# Fitting a minibinder to a PqqD family protein

How can a small protein cover greasy side chains while also satisfying the charges and backbone groups among them? That is the problem posed by this site on a PqqD family protein from Sphingomonadaceae, where strands lie beside helices. Every structure and outcome here is a model's prediction, untested in the laboratory.

Target sequence: MTNKFQRADGVFDAPLYEATVLLSVETSRYHELNDVGARVWALLDVPKSSDELVAILAAEFEVTPEDCRADIDMFLASLRHRKLIREL

Starting binder: RRRRRRRRRRRGGDNNWAMTIVDREFDPDDDSDIRLIELMEQYLRRRLPRKGNPDSDFRKAFSKAIKKFRDNPNDKPARQELLEVFRRLEKALQ

Predicted starting complex, target first:
């Protein structure tokens, strides 16, 4: 019922300038996250739901909780489509 | 198209609330692929520092897989070999 997300196995990360690069061993592709996306990725070092992410990020940024949730849900779908995270 | 971002001009960043992800594929003419290789090597070195012998074995396999990939970037077996080296690294770091 609680849709938590966690980083997929075999995804390596490292800083690249102000961004973060993810390498997926499964797909042999890499992806670049901007600083806000990298913050979301950092928060997923422990499984979290979108509600938990909204609570944290809406407190850190000037964004309404409604816009925050919509953008987070879209971003999580993007990560999941690329097999960078999975739903528990 | 026009989200209700409202351009709140906070932090001088304007609309810094934006999450982006850019897909990258290996391009032999792009310095970003070189940095990816360095990133993988740095990560490997950081995760295996305790034993000198295992470090050399994993580094050797990694260097060989990277060379095969650079020689034949469109070759799927070379990509699979690189993937296999990373899978072995991941298990060894458990």
């Amino acid at each position: 019922m609680t849709n938590k997300f966690q980083r997929a196995d075999g995804v390596f990360d490292a800083p690249l300038y102000e961004a973060t690069v993810l390498l997926s061993v499964e797909t042999s592709r890499y992806h670049e996250l901007n600083d806000v996306g990298a913050r979301v990725w950092a928060l997923l070092d422990v499984p979290k739901s979108s509600d938990e992410l909204v609570a944290i990020l809406a407190a850190e940024f000037e964004v309404t909780p409604e816009d925050c949730r919509a953008d987070i849900d879209m971003f999580l779908a993007s990560l999941r489509h690329r097999k960078l995270i999975r739903e528990l | 198209r026009r989200r209700r971002r409202r351009r709140r001009r906070r932090r001088g960043g304007d609309n810094n609330w934006a999450m982006t992800i850019v897909d990258r594929e290996f391009d032999p003419d792009d310095d970003s692929d070189i940095r990816l290789i360095e990133l993988m090597e740095q990560y490997l070195r950081r995760r295996l520092p305790r034993k000198g012998n295992p470090d050399s074995d994993f580094r050797k396999a990694f260097s060989k897989a990277i060379k095969k990939f650079r020689d034949n970037p469109n070759d799927k077996p070379a990509r699979q070999e690189l993937l296999e080296v990373f899978r072995r690294l991941e298990k060894a770091l458990q």

The 94-residue binder sets loop residues Trp17 and Met19 against the target's helices, pairs its strand with a target strand, and covers the target's sheet with its first and third helices. Each step modifies the parent, the best design so far.

## Step 1: Ala18 to Pro, Leu36 to Lys

Problem: What follows from stiffening the loop and adding a charge to the first helix?

Solution: The modelled interaction gets stronger, and both replacements are kept. Leu36 only rests against target Tyr30; Lys36 also hydrogen-bonds to it, touches target Tyr17 and forms a salt bridge with target Glu32. Pro18 retains the backbone hydrogen bond to target Asn34 and adds contact with target Asp71. Either replacement could be responsible.

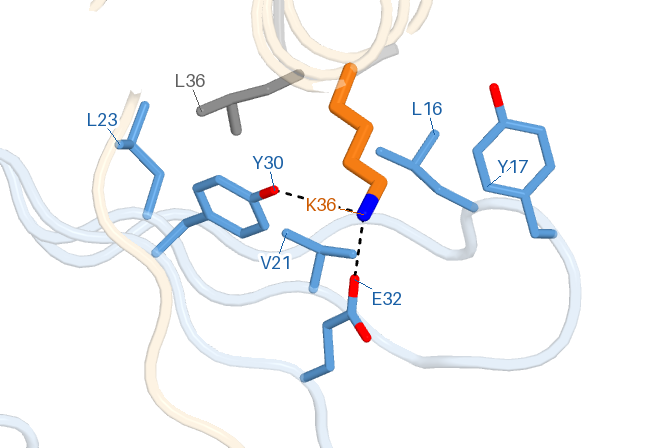
Leu36 to Lys, with the old side chain gray, the new one orange, and target residues including Tyr17, Tyr30 and Glu32 blue. These views use one predicted model apiece and draw its polar contacts as dashes; some don't hold up in repeat predictions, and the text doesn't count them.

## Step 2: Asn16 to Thr, Arg24 to Gln

Problem: Does neutralizing a strand arginine, alongside a polar loop swap, matter?

Solution: Predicted binding is about the same, so the parent stays. Gln24 loses the salt bridge to target Glu32 but keeps its backbone pairing with target Tyr30, suggesting that this bridge is dispensable. Binder residue 16 only grazes the target either way.

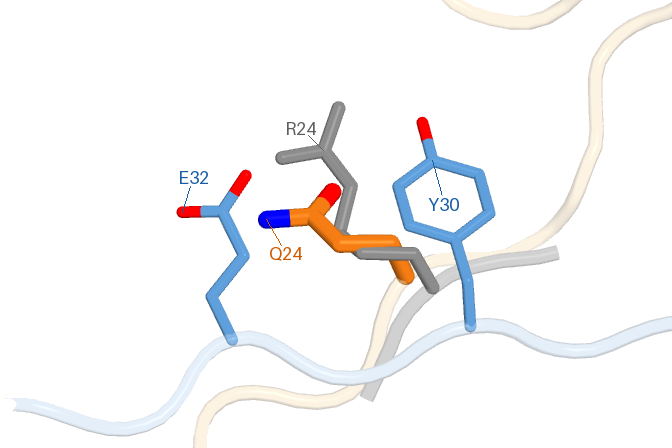
Arg24 to Gln beside target Tyr30 and Glu32.

## Step 3: Arg8 to Glu, Lys36 to Gln, Glu90 to Asp

Problem: How do a loop charge reversal, a neutral residue 36 and a shorter third-helix acid fare?

Solution: The variant is inferior by the score and is dropped. Gln36 still touches target Tyr30 but loses lysine's hydrogen bond and salt bridge, a plausible cause. However, Glu8 also gives up a faint contact, while Asp90 stays against target Phe12.

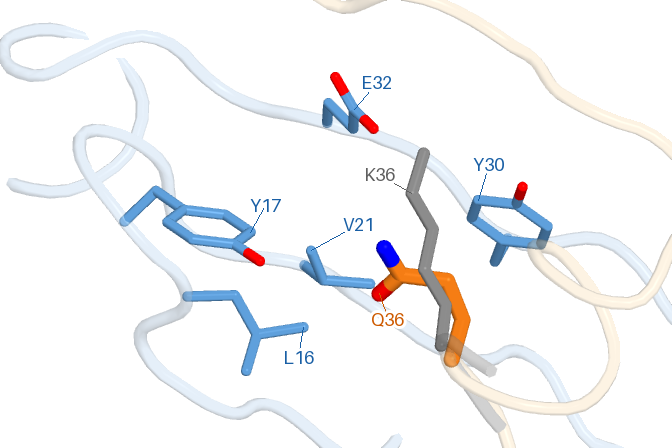
Lys36 to Gln near target Tyr17, Tyr30 and Glu32.

## Step 4: Asp23 to Gln, Glu90 to Ile

Problem: What if the strand and third helix each lose an acid?

Solution: This is predicted to diminish binding, and the parent stands. Gln23 touches target Arg29 and His31 but lacks aspartate's hydrogen bond to that histidine and its salt bridge to target Arg82. Ile90 still meets target Phe12, so the lost polar pairing is the likelier explanation.

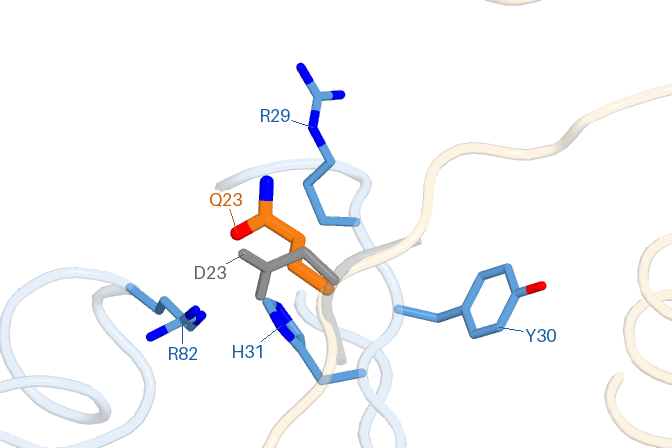
Asp23 to Gln among target Arg29, His31 and Arg82.

## Step 5: Arg24 to Phe, Met40 to Val

Problem: What comes of an aromatic ring on the strand and a shorter first-helix side chain?

Solution: The design is less likely to bind, by the model, and is set aside. Phe24 cannot form the salt bridge to target Glu32, though step 2 tolerates that loss. Val40 gains target Phe12 but leaves target Leu16, Val21 and Leu23, and binder Phe26 and Phe86 also lose target Leu23. Poorer nonpolar coverage may be the cost.

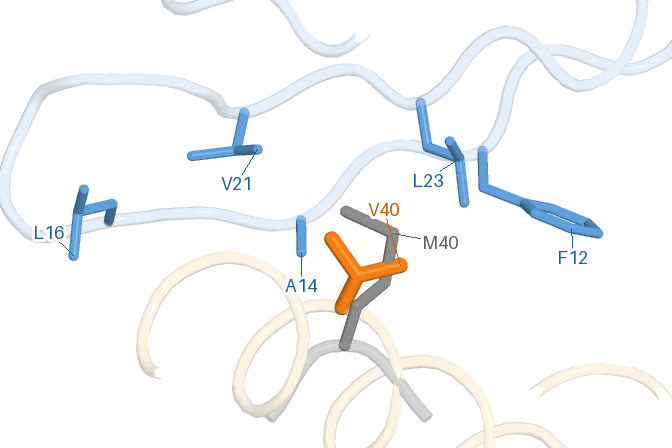
Met40 to Val over target Phe12, Ala14, Leu16, Val21 and Leu23.

## Step 6: Met40 to Val, Leu44 to Ala

Problem: What happens when side chains a turn apart on the first helix both shrink?

Solution: The pair is predicted to boost binding and enters the parent. This time Val40 retains target Val21 and Leu23 while reaching target Phe12. Ala44 settles against that ring, which Leu44 only brushes. Smaller residues may together let the helix sit closer; valine's effect appears to depend on its company.

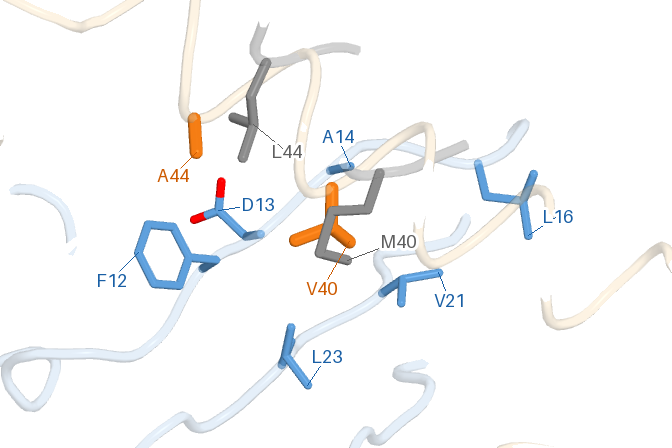
Met40 to Val and Leu44 to Ala near target Phe12, Val21 and Leu23.

## Step 7: Arg7 to Asn, Ile21 to Val, Val22 to Arg

Problem: How does the binder respond to losing a loop charge and changing two adjacent strand residues?

Solution: It is superior by the score, and all three replacements carry forward. Binder Val21 trades target His31 for the nonpolar target Leu79. Arg22 preserves the backbone pairing with target Glu32, and Asn7 loses a marginal contact. Packing also shifts elsewhere, so no single cause emerges.

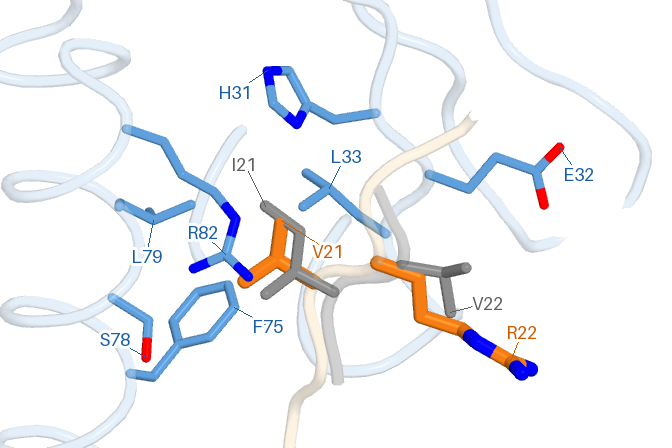
Ile21 to Val and Val22 to Arg near target Glu32, Leu33, Phe75 and Leu79.

## Step 8: Phe26 to Ile, Leu83 to Phe

Problem: What is the effect of removing a ring after the strand and adding one to the third helix?

Solution: By the model, binding becomes more likely, making this the parent. Phe83 keeps target Ser28 and reaches target Leu23, perhaps burying more nonpolar surface. Ile26 holds target Tyr30 but releases target Val21, while binder Asp33 gains a hydrogen bond to that tyrosine. The contributions cannot be separated.

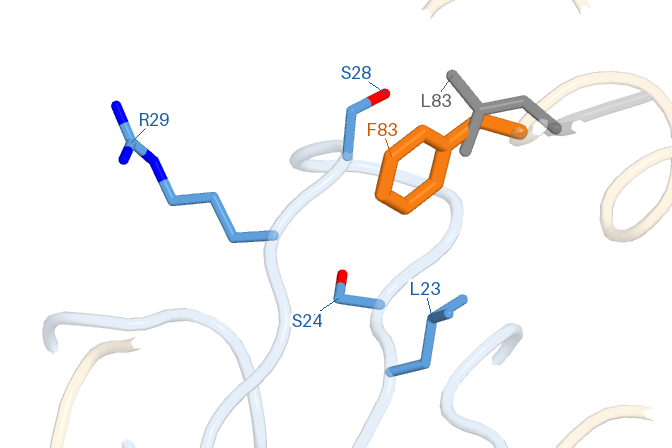
Leu83 to Phe beside target Leu23 and Ser28.

## Step 9: Arg6 to Lys, Tyr43 to Pro

Problem: What do a conservative loop swap and a first-helix proline do?

Solution: The modelled interaction gets far weaker, and the parent remains. The variant cannot be placed reliably on the target. In the parent, Arg6 touches target Glu62, and Tyr43 covers target Ala14 and Pro15. Proline removes that aromatic ring and a backbone hydrogen-bond donor, probably disturbing the helix.

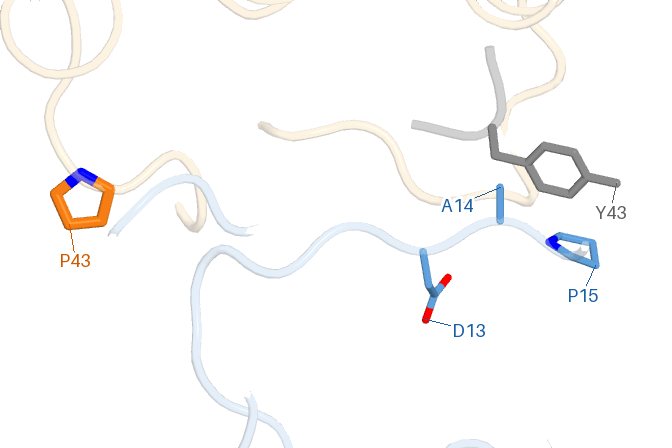
Tyr43 to Pro, overlaid on the parent's pose, near target Ala14 and Pro15.

## Step 10: Arg3 to Lys, Asn74 to Gly

Problem: Do these replacements in two separate loops register?

Solution: The variant is about level by the score and is not adopted. Neither position holds a lasting target contact before or after, and a new contact between binder Arg10 and target Phe61 brings no evident benefit.

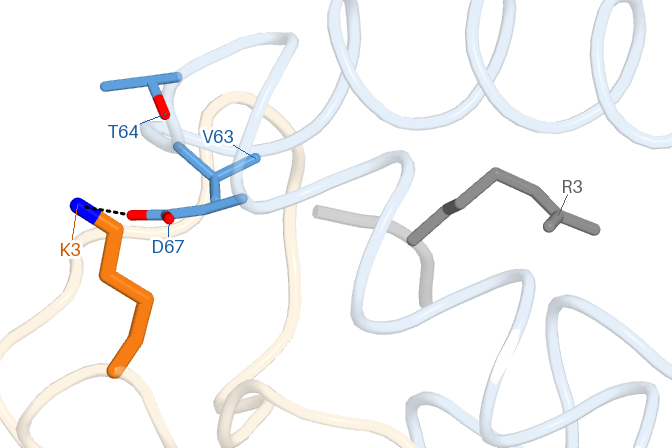
Arg3 to Lys, with the parent overlaid on the new pose, and target Val63, Thr64 and Asp67.

## Step 11: Thr20 to Ser, Glu90 to His

Problem: What if the strand loses a methyl group and the third helix gains a histidine?

Solution: Binding is about as likely, by the model, so the parent stays. Ser20 loses packing against target Asn34 but, still bearing a hydroxyl, preserves the hydrogen bonds. His90 hydrogen-bonds to target Asp9 instead of the backbone of target Gly10, apparently an even trade.

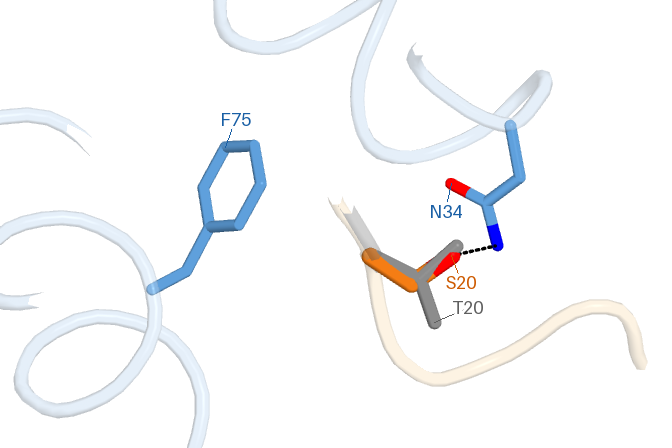
Thr20 to Ser beside target Asn34 and Phe75.

## Step 12: Thr20 to Ser, Arg87 to Lys

Problem: How does the same serine fare with a different third-helix replacement?

Solution: The modelled interaction holds steady, and neither is kept. Ser20 again hydrogen-bonds to target Asn34, and Lys87 lies against target Val25 as arginine does.

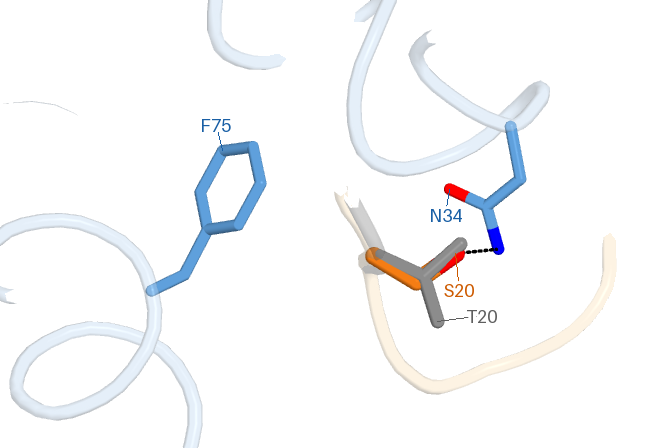
Thr20 to Ser in this variant, with target Asn34 and Phe75.

## Step 13: Val21 to Ile, Arg87 to Met

Problem: What follows from restoring the strand's isoleucine and making residue 87 nonpolar?

Solution: Predicted binding hardly moves, leaving the parent in place. Ile21 loses target Leu79 but keeps its other neighbours, which cautions against crediting valine alone for step 7. Met87 still touches target Val25, a contact that seems to need no charge.

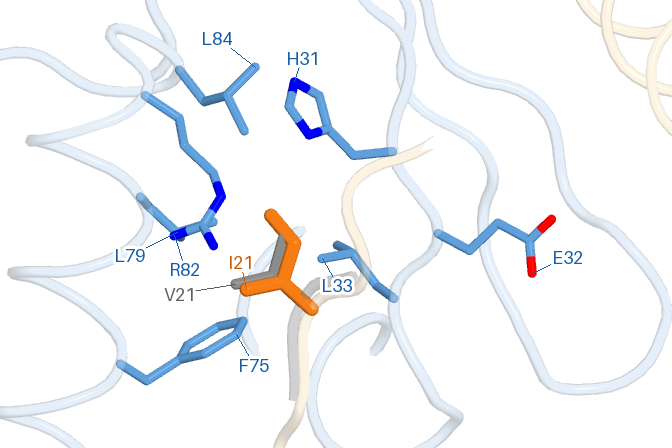
Binder Val21 to Ile among target Leu33, Phe75, Leu79 and Arg82.

## Step 14: Tyr43 to Pro, Glu90 to Leu

Problem: How does the first-helix proline behave alongside a third-helix leucine?

Solution: The variant is far inferior by the score and is discarded. No dependable binding arrangement emerges. Leucine cannot make glutamate's hydrogen bond to target Gly10, but step 11 tolerates exchanging that bond. Pro43, shared with step 9, is the main suspect.

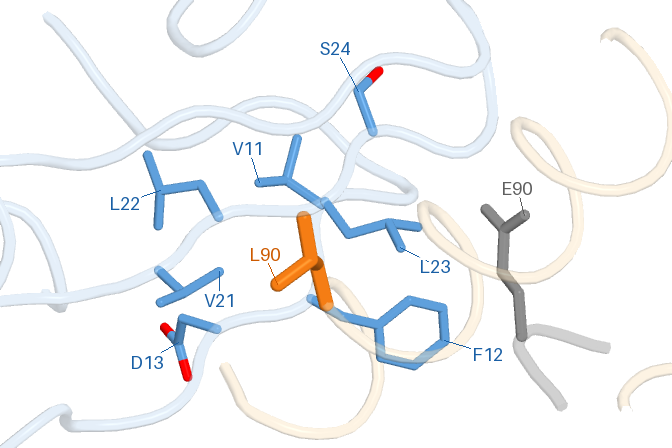
Glu90 to Leu, overlaid on the parent's pose, near target Phe12 and Leu23.

## Step 15: Arg24 to Lys, Phe83 to Pro

Problem: What about proline in the third helix, with lysine on the strand?

Solution: The modelled interaction is essentially unchanged, and the parent stays. Lys24 preserves the backbone pairing with target Tyr30. Pro83 loses target Leu23, but binder Val40 picks it up, possibly compensating. The contacts do not explain why this helix accepts proline.

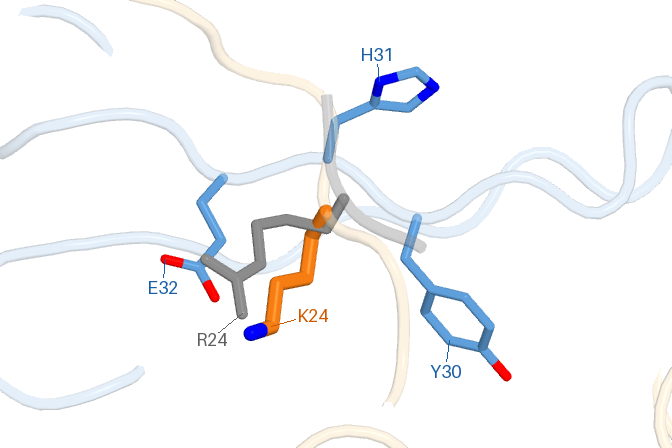
Arg24 to Lys beside target Tyr30, His31 and Glu32.

## Step 16: Asn16 to Arg, Ile37 to Met

Problem: What do a positive loop charge and a more flexible first-helix side chain bring?

Solution: The result is comparable by the score, so neither is retained. Arg16 forms salt bridges with target Glu18 and Asp35 but loses a backbone hydrogen bond to target Asn34. That loss, or the cost of shedding water, may offset the bridges. Met37 keeps target Leu23 and Tyr30.

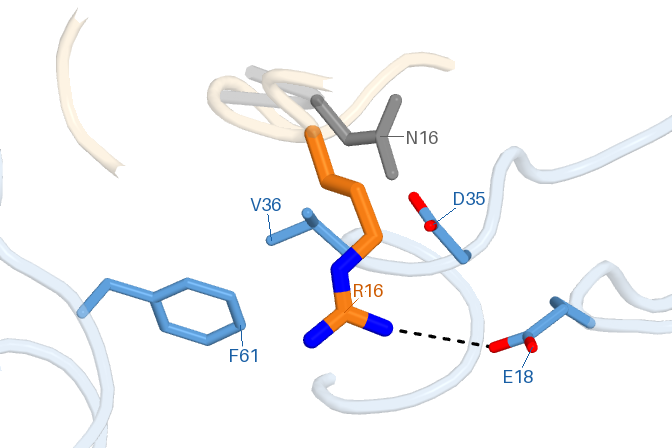
Asn16 to Arg near target Glu18 and Asp35.

## The resulting design

The best design comes from step 8 and is far superior to the start by the score. It carries Asn7, Pro18, Val21, Arg22, Ile26, Lys36, Val40, Ala44 and Phe83.

Final sequence: RRRRRRNRRRRGGDNNWPMTVRDREIDPDDDSDIRKIELVEQYARRRLPRKGNPDSDFRKAFSKAIKKFRDNPNDKPARQELFEVFRRLEKALQ

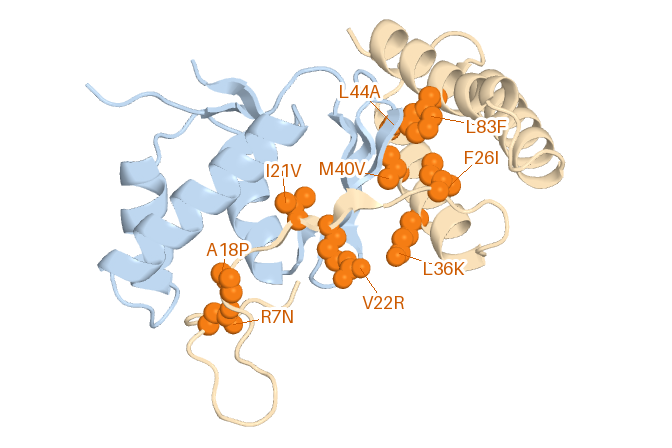
The final complex, with the target pale blue, the binder pale orange and side chains that differ from the start as orange spheres.

## What this target wants

The predictions favor a binder strand whose residues 20, 22 and 24 pair through their backbones with target Asn34, Glu32 and Tyr30, with valine or isoleucine at binder position 21. Bulky Trp17 and Met19 cover the target's helices, though no step varies them.

The favored charges are binder Asp23, facing target Arg82, and binder Lys36, facing target Glu32. Over the sheet, the model favors the small Val40 and Ala44 together against target Phe12, with binder Tyr43 and Phe86 supplying aromatic packing. Binder positions 16 and 87 appear permissive.

The predictions argue against proline at 43, glutamine at 23 or 36, and combining Phe24 with Val40, although each warning rests on replacements made in groups.